A tryptophan gives this site its character: it sits in a loop at the edge of a run of three leucines, offering a broad aromatic face that can also take part in a hydrogen bond. The target is a bacterial protein of the nuclear transport factor 2 family, and the binder is a nanobody, a single antibody domain of 122 residues.

Target sequence: MHPNEQLIERFYQSFQKRDADGMAACYHQDVLFSDPVFPDLRGDAARGMWRMLCARGKDLELTFNAVRADDSTGSAHWEARYTFSGSGRKVHNTIDAQFEFRDGKIYRHEDQFDFWRWSRMALGPAGLLLGWTPILRNGVRKKAAKGLADFMAKSR
Starting nanobody: QVQLQESGGGLVQAGGSLRLSCAASGNIFRLNVMGWYRQAPGKEREFVASILSDGSTKYADSVKGRFTISRDNAKNTVYLQMNSLKPEDTAVYYCAVVDFTADGELRLDLYWGQGTQVTVSS

Co-folded model of the target and the binder:
Amino acid sequence: MHPNEQLIERFYQSFQKRDADGMAACYHQDVLFSDPVFPDLRGDAARGMWRMLCARGKDLELTFNAVRADDSTGSAHWEARYTFSGSGRKVHNTIDAQFEFRDGKIYRHEDQFDFWRWSRMALGPAGLLLGWTPILRNGVRKKAAKGLADFMAKSR
Amino acid sequence: QVQLQESGGGLVQAGGSLRLSCAASGNIFRLNVMGWYRQAPGKEREFVASILSDGSTKYADSVKGRFTISRDNAKNTVYLQMNSLKPEDTAVYYCAVVDFTADGELRLDLYWGQGTQVTVSS
């Protein structure tokens, strides 16, 4: 197994245990992270987002597969099942991850998932009507960014 | 509060057409989404189509090319033109409105109509 495949596996295995320190150890100091909800997180903000998810994801069930990597790039598929705290609804999110590596660490991490599919599960009928729009996506992004900033302020 | 009044349902033969309308009254924020759901007997309510206040639209795959959603913003009214109707389109059709504020609080207010029966005979 390529060392960078082992690195990706350690990242997700840490997440399965809600071990935020283990996840952070896989990241480069200057890591860049993005997904549909957090489009631009850098360094401590990226690590902080995973700490927040580990702290708040008490019923999270996570699986991953299709881990591939070479010296410079990698990919994985992962899935999360949890209760969305904003509505109490069950979510089964499916995510494709892309990675870039530097100095034996994850330097860039991009997660992609279908935001409309997510919003239908998380927000119900309102999500079905609205979740395909940039207006809802931008609103969710803004609320998530505020939540992360608040979490990181309390953790300092 | 927002109130929704649907009209235009009825009985039609397969291949026929119907046009549904739904007028929204009451206080609605500047940004809203109007749309249609349907519920067949013994099934869950399913998404049909939605339209944003700027006119952009989204359709369920099962109705694409046959149904057209439109709106009149001056009247706060949404329409569903249903062409090439099939027996499987038989359902109660519900109008829905989401009125929202995305100012960091992200408030979504969902309103439902009473429903109108559409029956497509073979």

Residues are numbered sequentially along each chain, not by an antibody scheme. The tryptophan is the target's Trp132. Before it come the helical residues Leu128, Leu129 and Leu130; after it come Thr133, Ile135 and Leu136, then a stretch ending in the basic residues Lys142 and Lys143. Trp116, Leu123, Pro125 and Ala126 complete a largely greasy surface.

In the starting design, the binder's CDR1 residue Val33 lies against Leu129 and Leu130. In CDR2, Ser50 hydrogen-bonds to the backbone of Leu129 and to Trp132, while Leu52, Ser56 and Lys58 spread over the loop and Trp116. CDR3 supplies Val98, Phe100, Leu106, Leu108 and Leu110, and the framework residues Tyr37, Phe47 and Trp112 cover the side nearer Pro125.

Structures and outcomes here are computed, not measured: each rise or fall in affinity reflects how favorably a structure prediction model rates that variant's interface. Each mutant is built on the best design so far and replaces it only if it is predicted to do better.

The first mutant is V33L/S50T/L52M/F100G. Val33 touches Leu129 and Leu130, Ser50 makes its two hydrogen bonds, Leu52 covers Thr133 and Ile135, and Phe100 sits on Leu130 and Ile135. Predicted affinity falls sharply, and the starting design stands. The model finds no placement it trusts, so no new contacts can be read. Swapping Phe100 for a glycine removes a whole aromatic side chain from a greasy patch, which probably hurts, but the four mutations arrive together and none can be blamed alone.

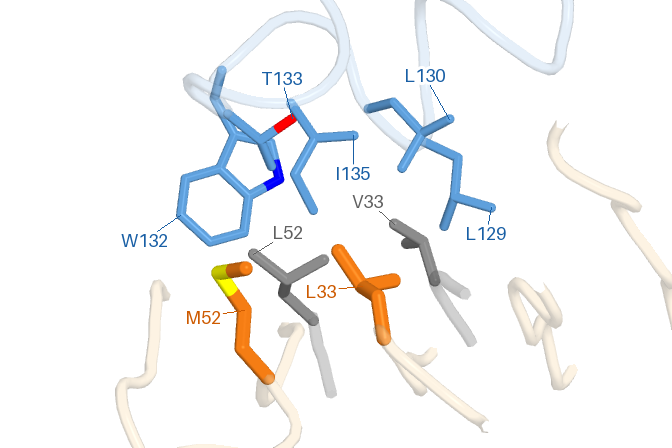
Close-up of V33L and L52M near the target's Leu129, Leu130, Trp132, Thr133 and Ile135, with the old side chains gray, the new ones orange and the target's residues blue. Only one of the repeated predictions is pictured each time, with dashes for its possible hydrogen bonds; a bond that most other predictions lack is treated as absent in the text.

Next is V98L, a single mutation in CDR3. Val98 nestles against the target's Ala126 and Leu129, and leucine is just one carbon larger. Even so, predicted affinity drops steeply, and the mutation is not kept. The model no longer gives a dependable pose. Leucine is as greasy as valine, so the likelier problem is size: there may be no room here for a longer side chain.

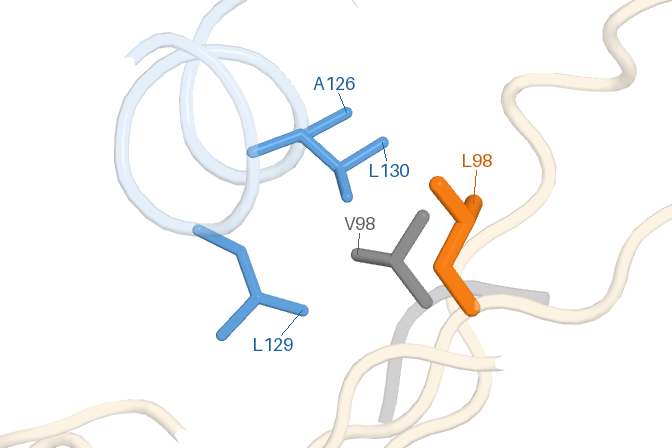
Close-up of V98L beside the target's Ala126, Leu129 and Leu130.

G35A adds a single methyl group at the end of CDR1, where Gly35 only grazes the target's Leu129. Again there is a large fall in predicted affinity, and Gly35 stays. No reliable pose comes back. With so small a change, the simplest inference is that this spot is too tight for any side chain.

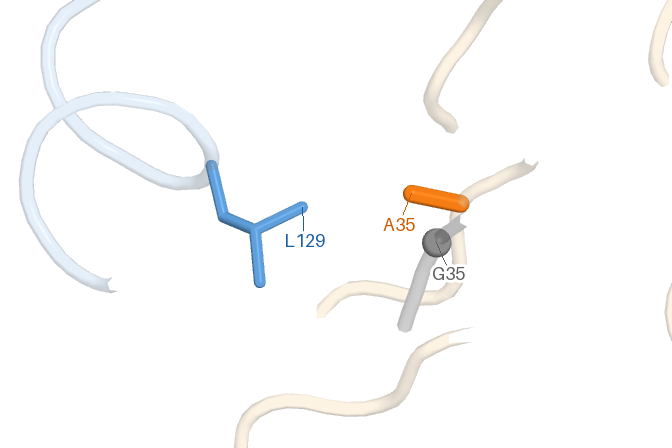
Close-up of G35A beside the target's Leu129.

The mutant S56N/T57S/A102V touches two loops. In CDR2, Ser56 rests on Trp132 and Thr57 just reaches it; in CDR3, Ala102 makes only slight contact with Lys142. Predicted affinity rises, and all three mutations carry forward. Asn56 and Ser57 keep their predecessors' contacts with Trp132, while Val102 now covers Ile135 and Gly139. Leu52 gives up Thr133 in exchange. The larger, greasier valine is a plausible source of the gain, though the three mutations are not separated.

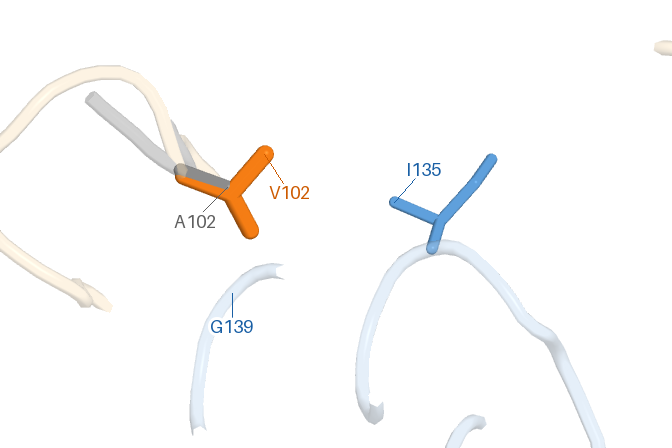
Close-up of A102V beside the target's Ile135 and Gly139.

On this new background comes G35L/L52M/K58E/L108F. Gly35 grazes Leu129, Leu52 rests on Ile135, Lys58 lies along Trp116 and Trp132, and Leu108 fills in among Leu123, Ala126 and Leu136. Predicted affinity collapses, and the best design so far is unchanged. The model offers no trustworthy arrangement to inspect. Leucine at position 35 is bulkier still than the alanine that already fared badly there, so crowding is a fair suspicion, but the other three mutations may contribute.

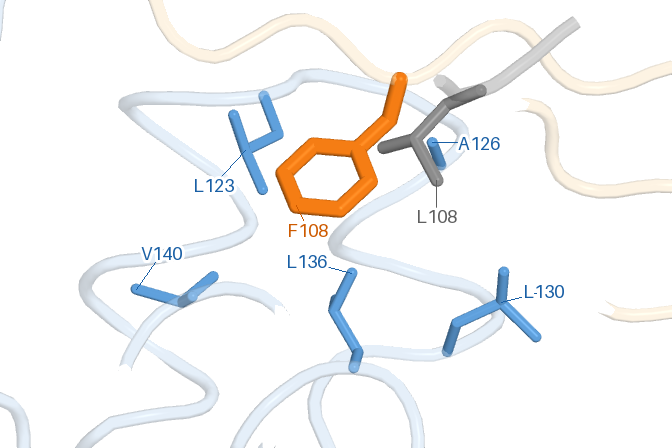
Close-up of L108F among the target's Leu123, Ala126, Leu130, Leu136 and Val140.

S50Y/L52F/S57N enlarges three CDR2 side chains. Ser50 holds the backbone of Leu129 and also bonds to Trp132, Leu52 sits on Ile135, and Ser57 lightly meets Trp132. The result is another severe fall in predicted affinity, and none of the three is kept. With no confident placement, the fate of Ser50's hydrogen bonds is unknown. Two aromatic rings where a serine and a leucine had fitted probably overfill the space, although the trial cannot say which matters more.

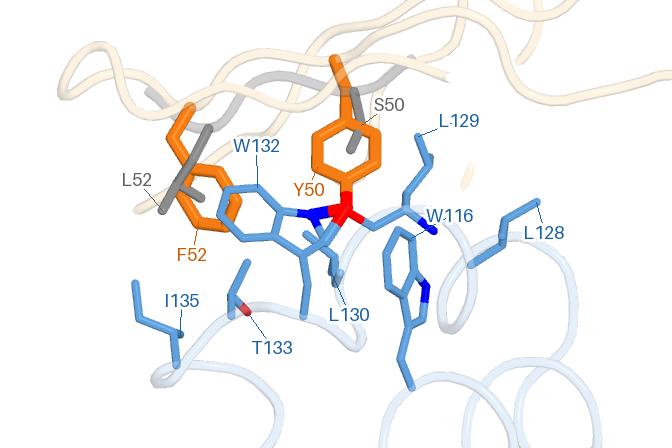
Close-up of S50Y and L52F around the target's Trp116, Leu128, Leu129, Leu130, Trp132, Thr133 and Ile135.

V33D tests position 33 alone. Val33 lies against Leu129 and Leu130, and aspartate is of similar size but carries a negative charge. Predicted affinity falls sharply, and Val33 remains. The binding pose is lost to the model. A charge set against two leucines, with no basic partner among them, is the likely reason.

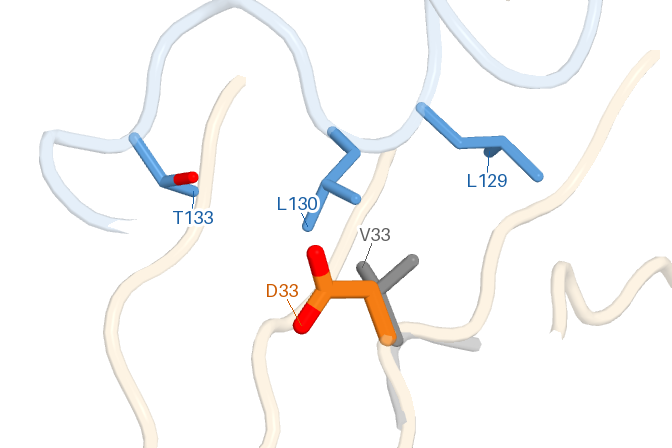
Close-up of V33D, laid onto the earlier design's pose, near the target's Leu129, Leu130 and Thr133.

L31E/L108G/L110Y spans CDR1 and CDR3. Leu31 brushes Ile135, Leu108 rests on Leu123, Ala126 and Leu136, and Leu110 covers Pro125. Predicted affinity falls, plainly but less drastically than in the mutants before it that failed, and the mutations are dropped. Here a pose survives, but it shifts. Glu31 and Gly108 hold nothing steadily, while Tyr110 still covers Pro125. Leu52 gains Trp132 and Leu106 gains Leu130, but Val33 loses Leu129, and Tyr37 loses Pro125 along with its hydrogen bond to that residue's backbone. Removing the greasy side chain at 108 probably contributes, though the mutations are not separated.

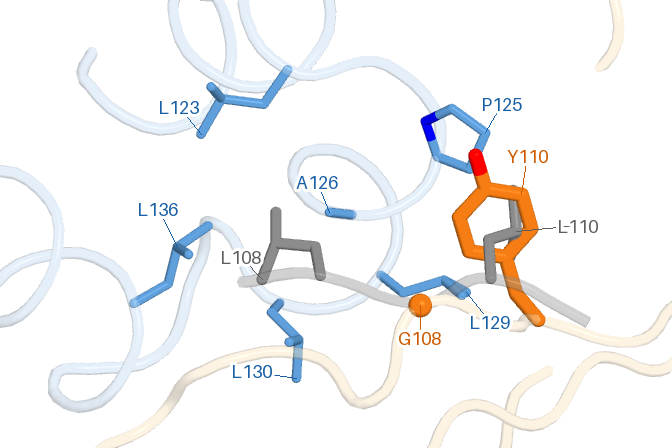
Close-up of L108G and L110Y near the target's Leu123, Pro125, Ala126, Leu129, Leu130 and Leu136.

L106I only moves a branch in a CDR3 side chain. Leu106 sits against Leu136 and Val140. Predicted affinity rises, and isoleucine is carried forward. Ile106 leaves Leu136 but meets Gly139, Val140 and Lys143, and Ser50 now also rests on Trp132. The two side chains are equally greasy and contain the same number of atoms, so the benefit seems to come from shape.

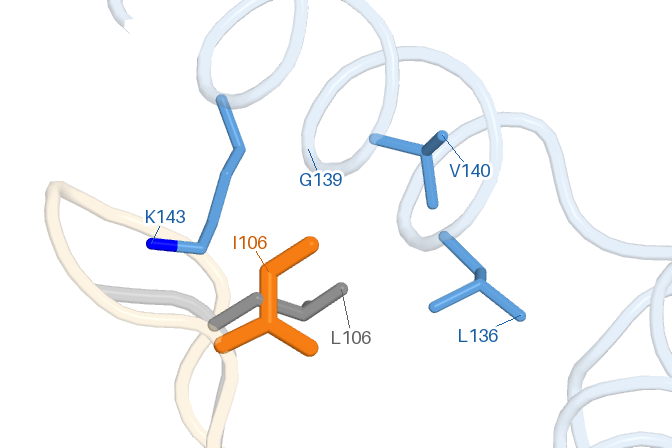
Close-up of L106I beside the target's Leu136, Gly139, Val140 and Lys143.

A96P falls at the base of CDR3, where Ala96 has only a slight contact with Leu129. Predicted affinity falls heavily, and alanine stays. Pro96 has no steady contact, and others rearrange: Leu52 trades Ile135 for Trp132, Val98 trades Ala126 for Leu130, and the backbone of Gly104 gains a hydrogen bond to Lys143. Proline restricts the backbone, so it may force the loop out of a shape it needs.

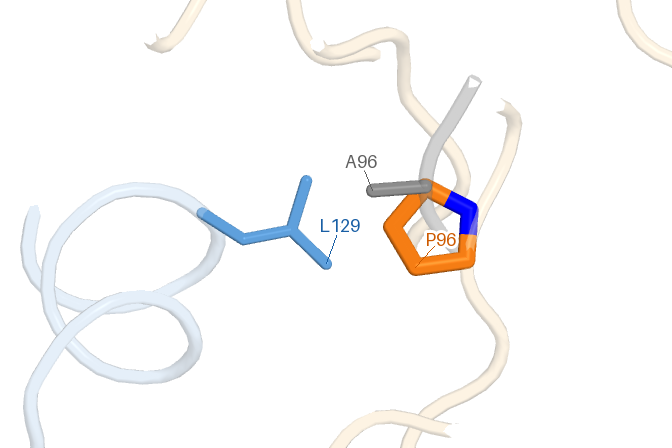
Close-up of A96P beside the target's Leu129.

T101D changes a CDR3 residue that has no steady contact with the target. Predicted affinity rises, and Asp101 joins the best design so far. The aspartate touches nothing steadily either; the one listed change is that Leu52 gains Trp132. The contacts do not explain the gain directly. A negative charge in a loop that works near Lys142 and Lys143 may help from a distance.

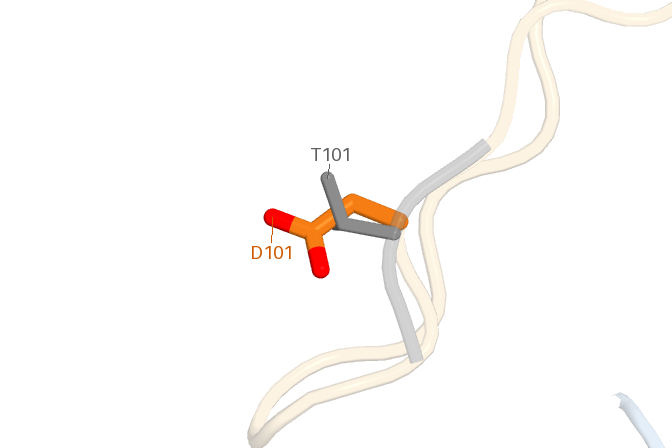
Close-up of T101D, with no target residue close enough to be drawn.

V33I/K58V/V102F/D103S mixes greasy swaps with the loss of a charge. Val33 lies on Leu129 and Leu130, Lys58 on Trp116 and Trp132, and Val102 on Ile135 and Gly139, while Asp103 forms a salt bridge with Lys142. Predicted affinity falls sharply, and all four are set aside. Yet contacts are kept or even added: Ile33 also reaches Trp132, Val58 still covers both tryptophans, and Phe102 adds Leu136. Ser103, by contrast, merely skims Lys143. The lost salt bridge is the clearest deficit, but it cannot be singled out as the cause.

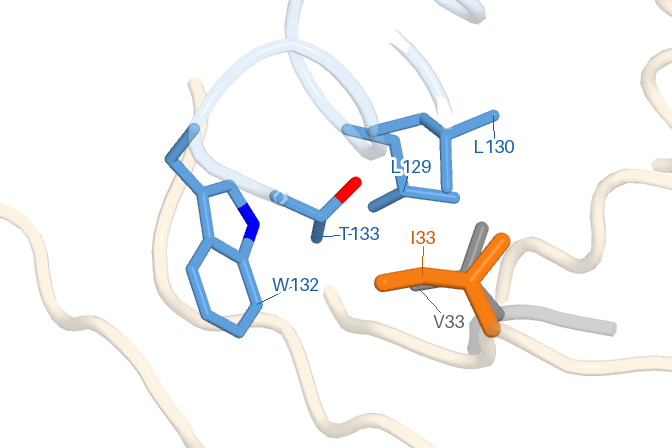
Close-up of V33I near the target's Leu129, Leu130, Trp132 and Thr133.

E105D shortens an acidic side chain in CDR3. Glu105 forms a salt bridge with Lys143. Predicted affinity is essentially unchanged, so the best design so far keeps its glutamate. Asp105 makes the same salt bridge, which suggests that the charge matters more here than the length of the side chain.

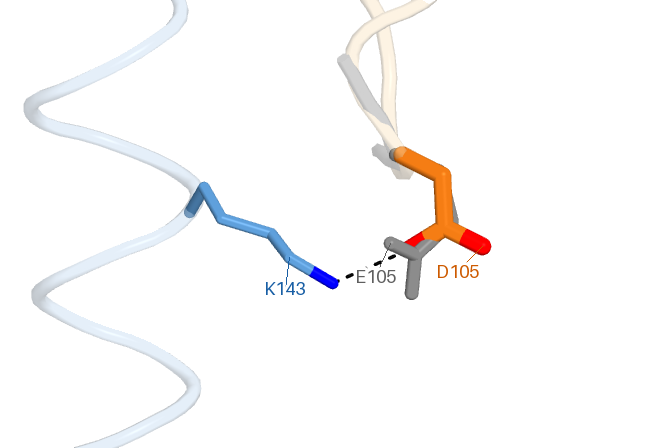
Close-up of E105D beside the target's Lys143.

D99N/F100Y/E105D/R107K brings that aspartate back in company. Asp99 and Arg107 have no steady contact, Phe100 covers Leu130 and Ile135, and Glu105 is paired with Lys143. Predicted affinity rises, and all four mutations are carried forward. Tyr100 keeps both of its predecessor's contacts and Asp105 keeps the salt bridge; Asn99 and Lys107 remain without steady partners, and Val102 loses Ile135. The contact list therefore does not account for the gain. E105D made no difference alone, so the benefit probably involves the other mutations, perhaps the polar hydroxyl that tyrosine adds to an aromatic ring.

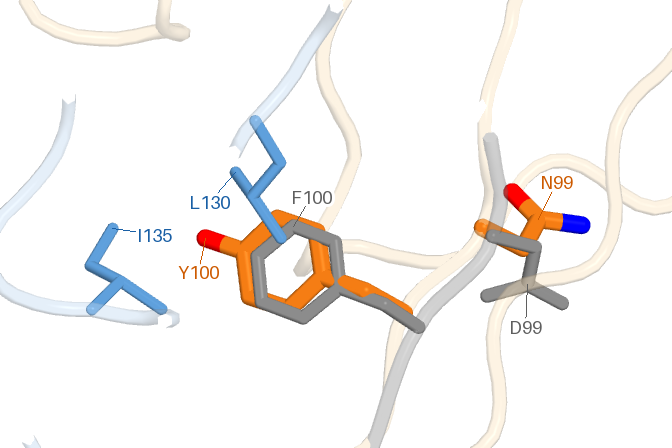
Close-up of D99N and F100Y, with the target's Leu130 and Ile135.

I106S returns to position 106, where Ile106 rests on Gly139 and Val140. Predicted affinity drops far, and isoleucine stays. Ser106 holds nothing steadily. Val98 gains Leu130, but Ser50 loses its packing with Trp132, Leu52 loses Ile135 and Val102 loses Gly139. A small polar side chain is probably a poor substitute for a greasy one here.

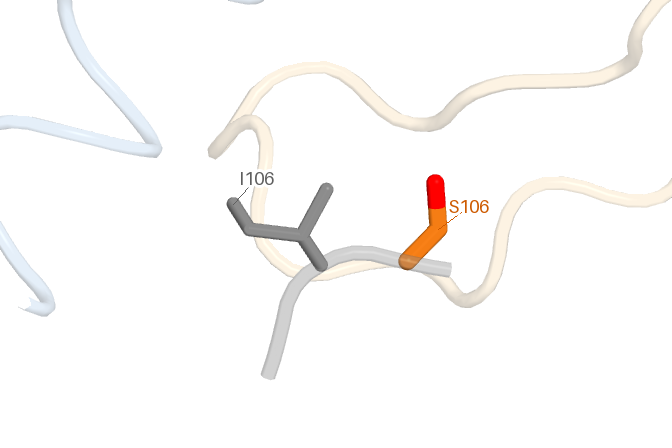
Close-up of I106S, with the old binder laid onto the new pose and no target residue close enough to be drawn.

S50A/K58Y/Y100F/G104S follows. Ser50 bonds to the backbone of Leu129 and to Trp132 and rests on both residues; Lys58 spans Trp116 and Trp132; Tyr100 covers Leu130 and Ile135; Gly104 lightly touches Lys143. Predicted affinity falls sharply, and nothing is carried forward. No dependable pose emerges. Alanine has no hydroxyl with which to replace Ser50's hydrogen bonds, a likely part of the loss, but the four mutations are not separated.

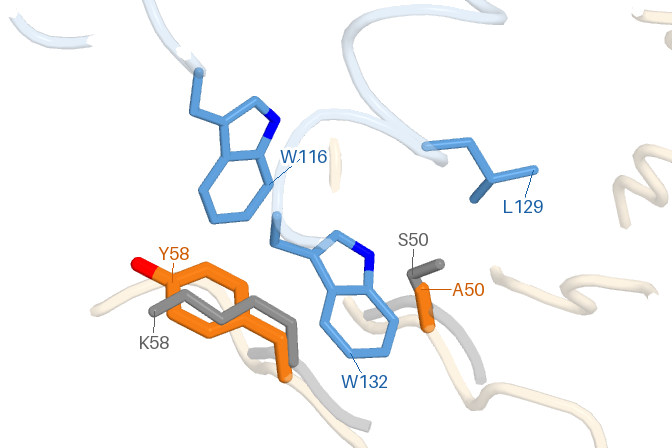
Close-up of S50A and K58Y near the target's Trp116, Leu129 and Trp132.

L52V/K58W/I106M changes three contact residues. Leu52 now touches Trp132, Thr133 and Ile135, Lys58 lies on Trp116 and Trp132, and Ile106 on Gly139 and Val140. Predicted affinity again falls steeply, and the three are rejected. The model settles on no credible pose. All the replacements can make greasy contacts, so lost greasiness alone is unlikely to be the cause; a poorer fit is possible, but its source cannot be assigned.

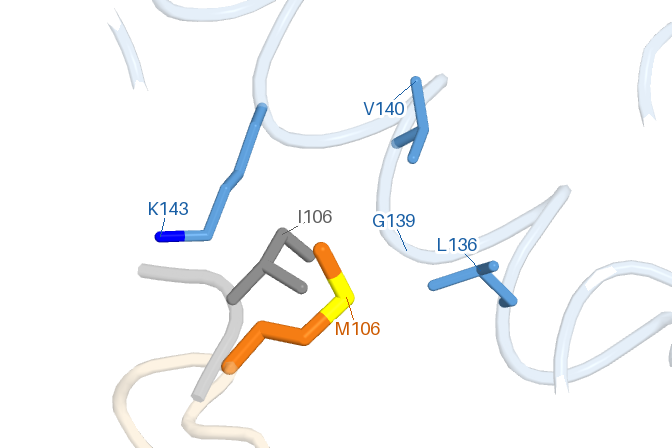
Close-up of I106M near the target's Leu136, Gly139, Val140 and Lys143.

The overall best is therefore the design that gained D99N/F100Y/E105D/R107K, on top of S56N/T57S/A102V, L106I and T101D. Its predicted affinity is far above that of the starting design, and its modelled interface is confident.

Final nanobody: QVQLQESGGGLVQAGGSLRLSCAASGNIFRLNVMGWYRQAPGKEREFVASILSDGNSKYADSVKGRFTISRDNAKNTVYLQMNSLKPEDTAVYYCAVVNYDVDGDIKLDLYWGQGTQVTVSS

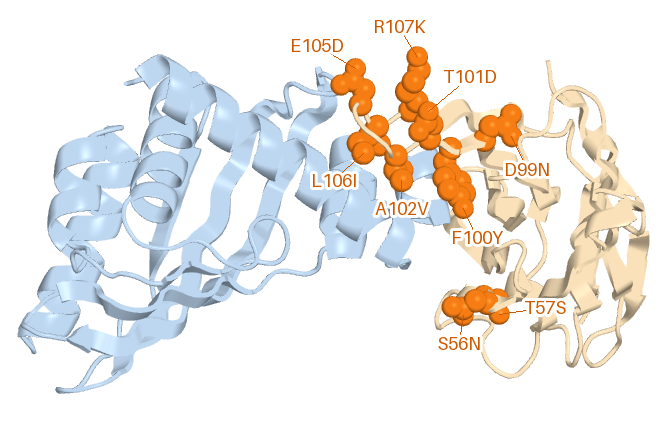
The whole final complex, with the target pale blue, the binder pale orange and the side chains that differ from the start shown as orange spheres.

What this target wants, as far as the predictions go, is a closely fitted greasy surface with a few well-placed polar and acidic groups. Around Leu129 the fit looks strict: the predictions favor glycine at binder position 35, alanine at 96 and valine at 98, and single mutations at each are costly. Position 33 favors valine and rejects a charge; larger greasy residues also fail there, but only in company. Position 106 wants a greasy side chain, with isoleucine preferred to leucine and serine clearly poor; methionine fails only within a group.

Ser50 appears valuable for its hydrogen bonds to Leu129's backbone and Trp132, and Lys58 for its reach across Trp116 and Trp132. Every replacement tried at either position fails, though always alongside other mutations, so keeping both is prudent rather than proven. The same caution applies to leucine at 52 and 108. Tyr37, Phe47 and Trp112 hold the framework side of the interface and are never varied.

Near Lys143, an acid at 105 is favored, and aspartate or glutamate serves equally well. Asp101 helps without a visible contact, and Asp103 is worth keeping for its possible pairing with Lys142. Valine at 102 and tyrosine at 100 belong to successful groups, so their individual shares remain open. The things to avoid are added bulk beside Leu129, a negative charge against the leucines, proline at 96 and a small polar residue at 106.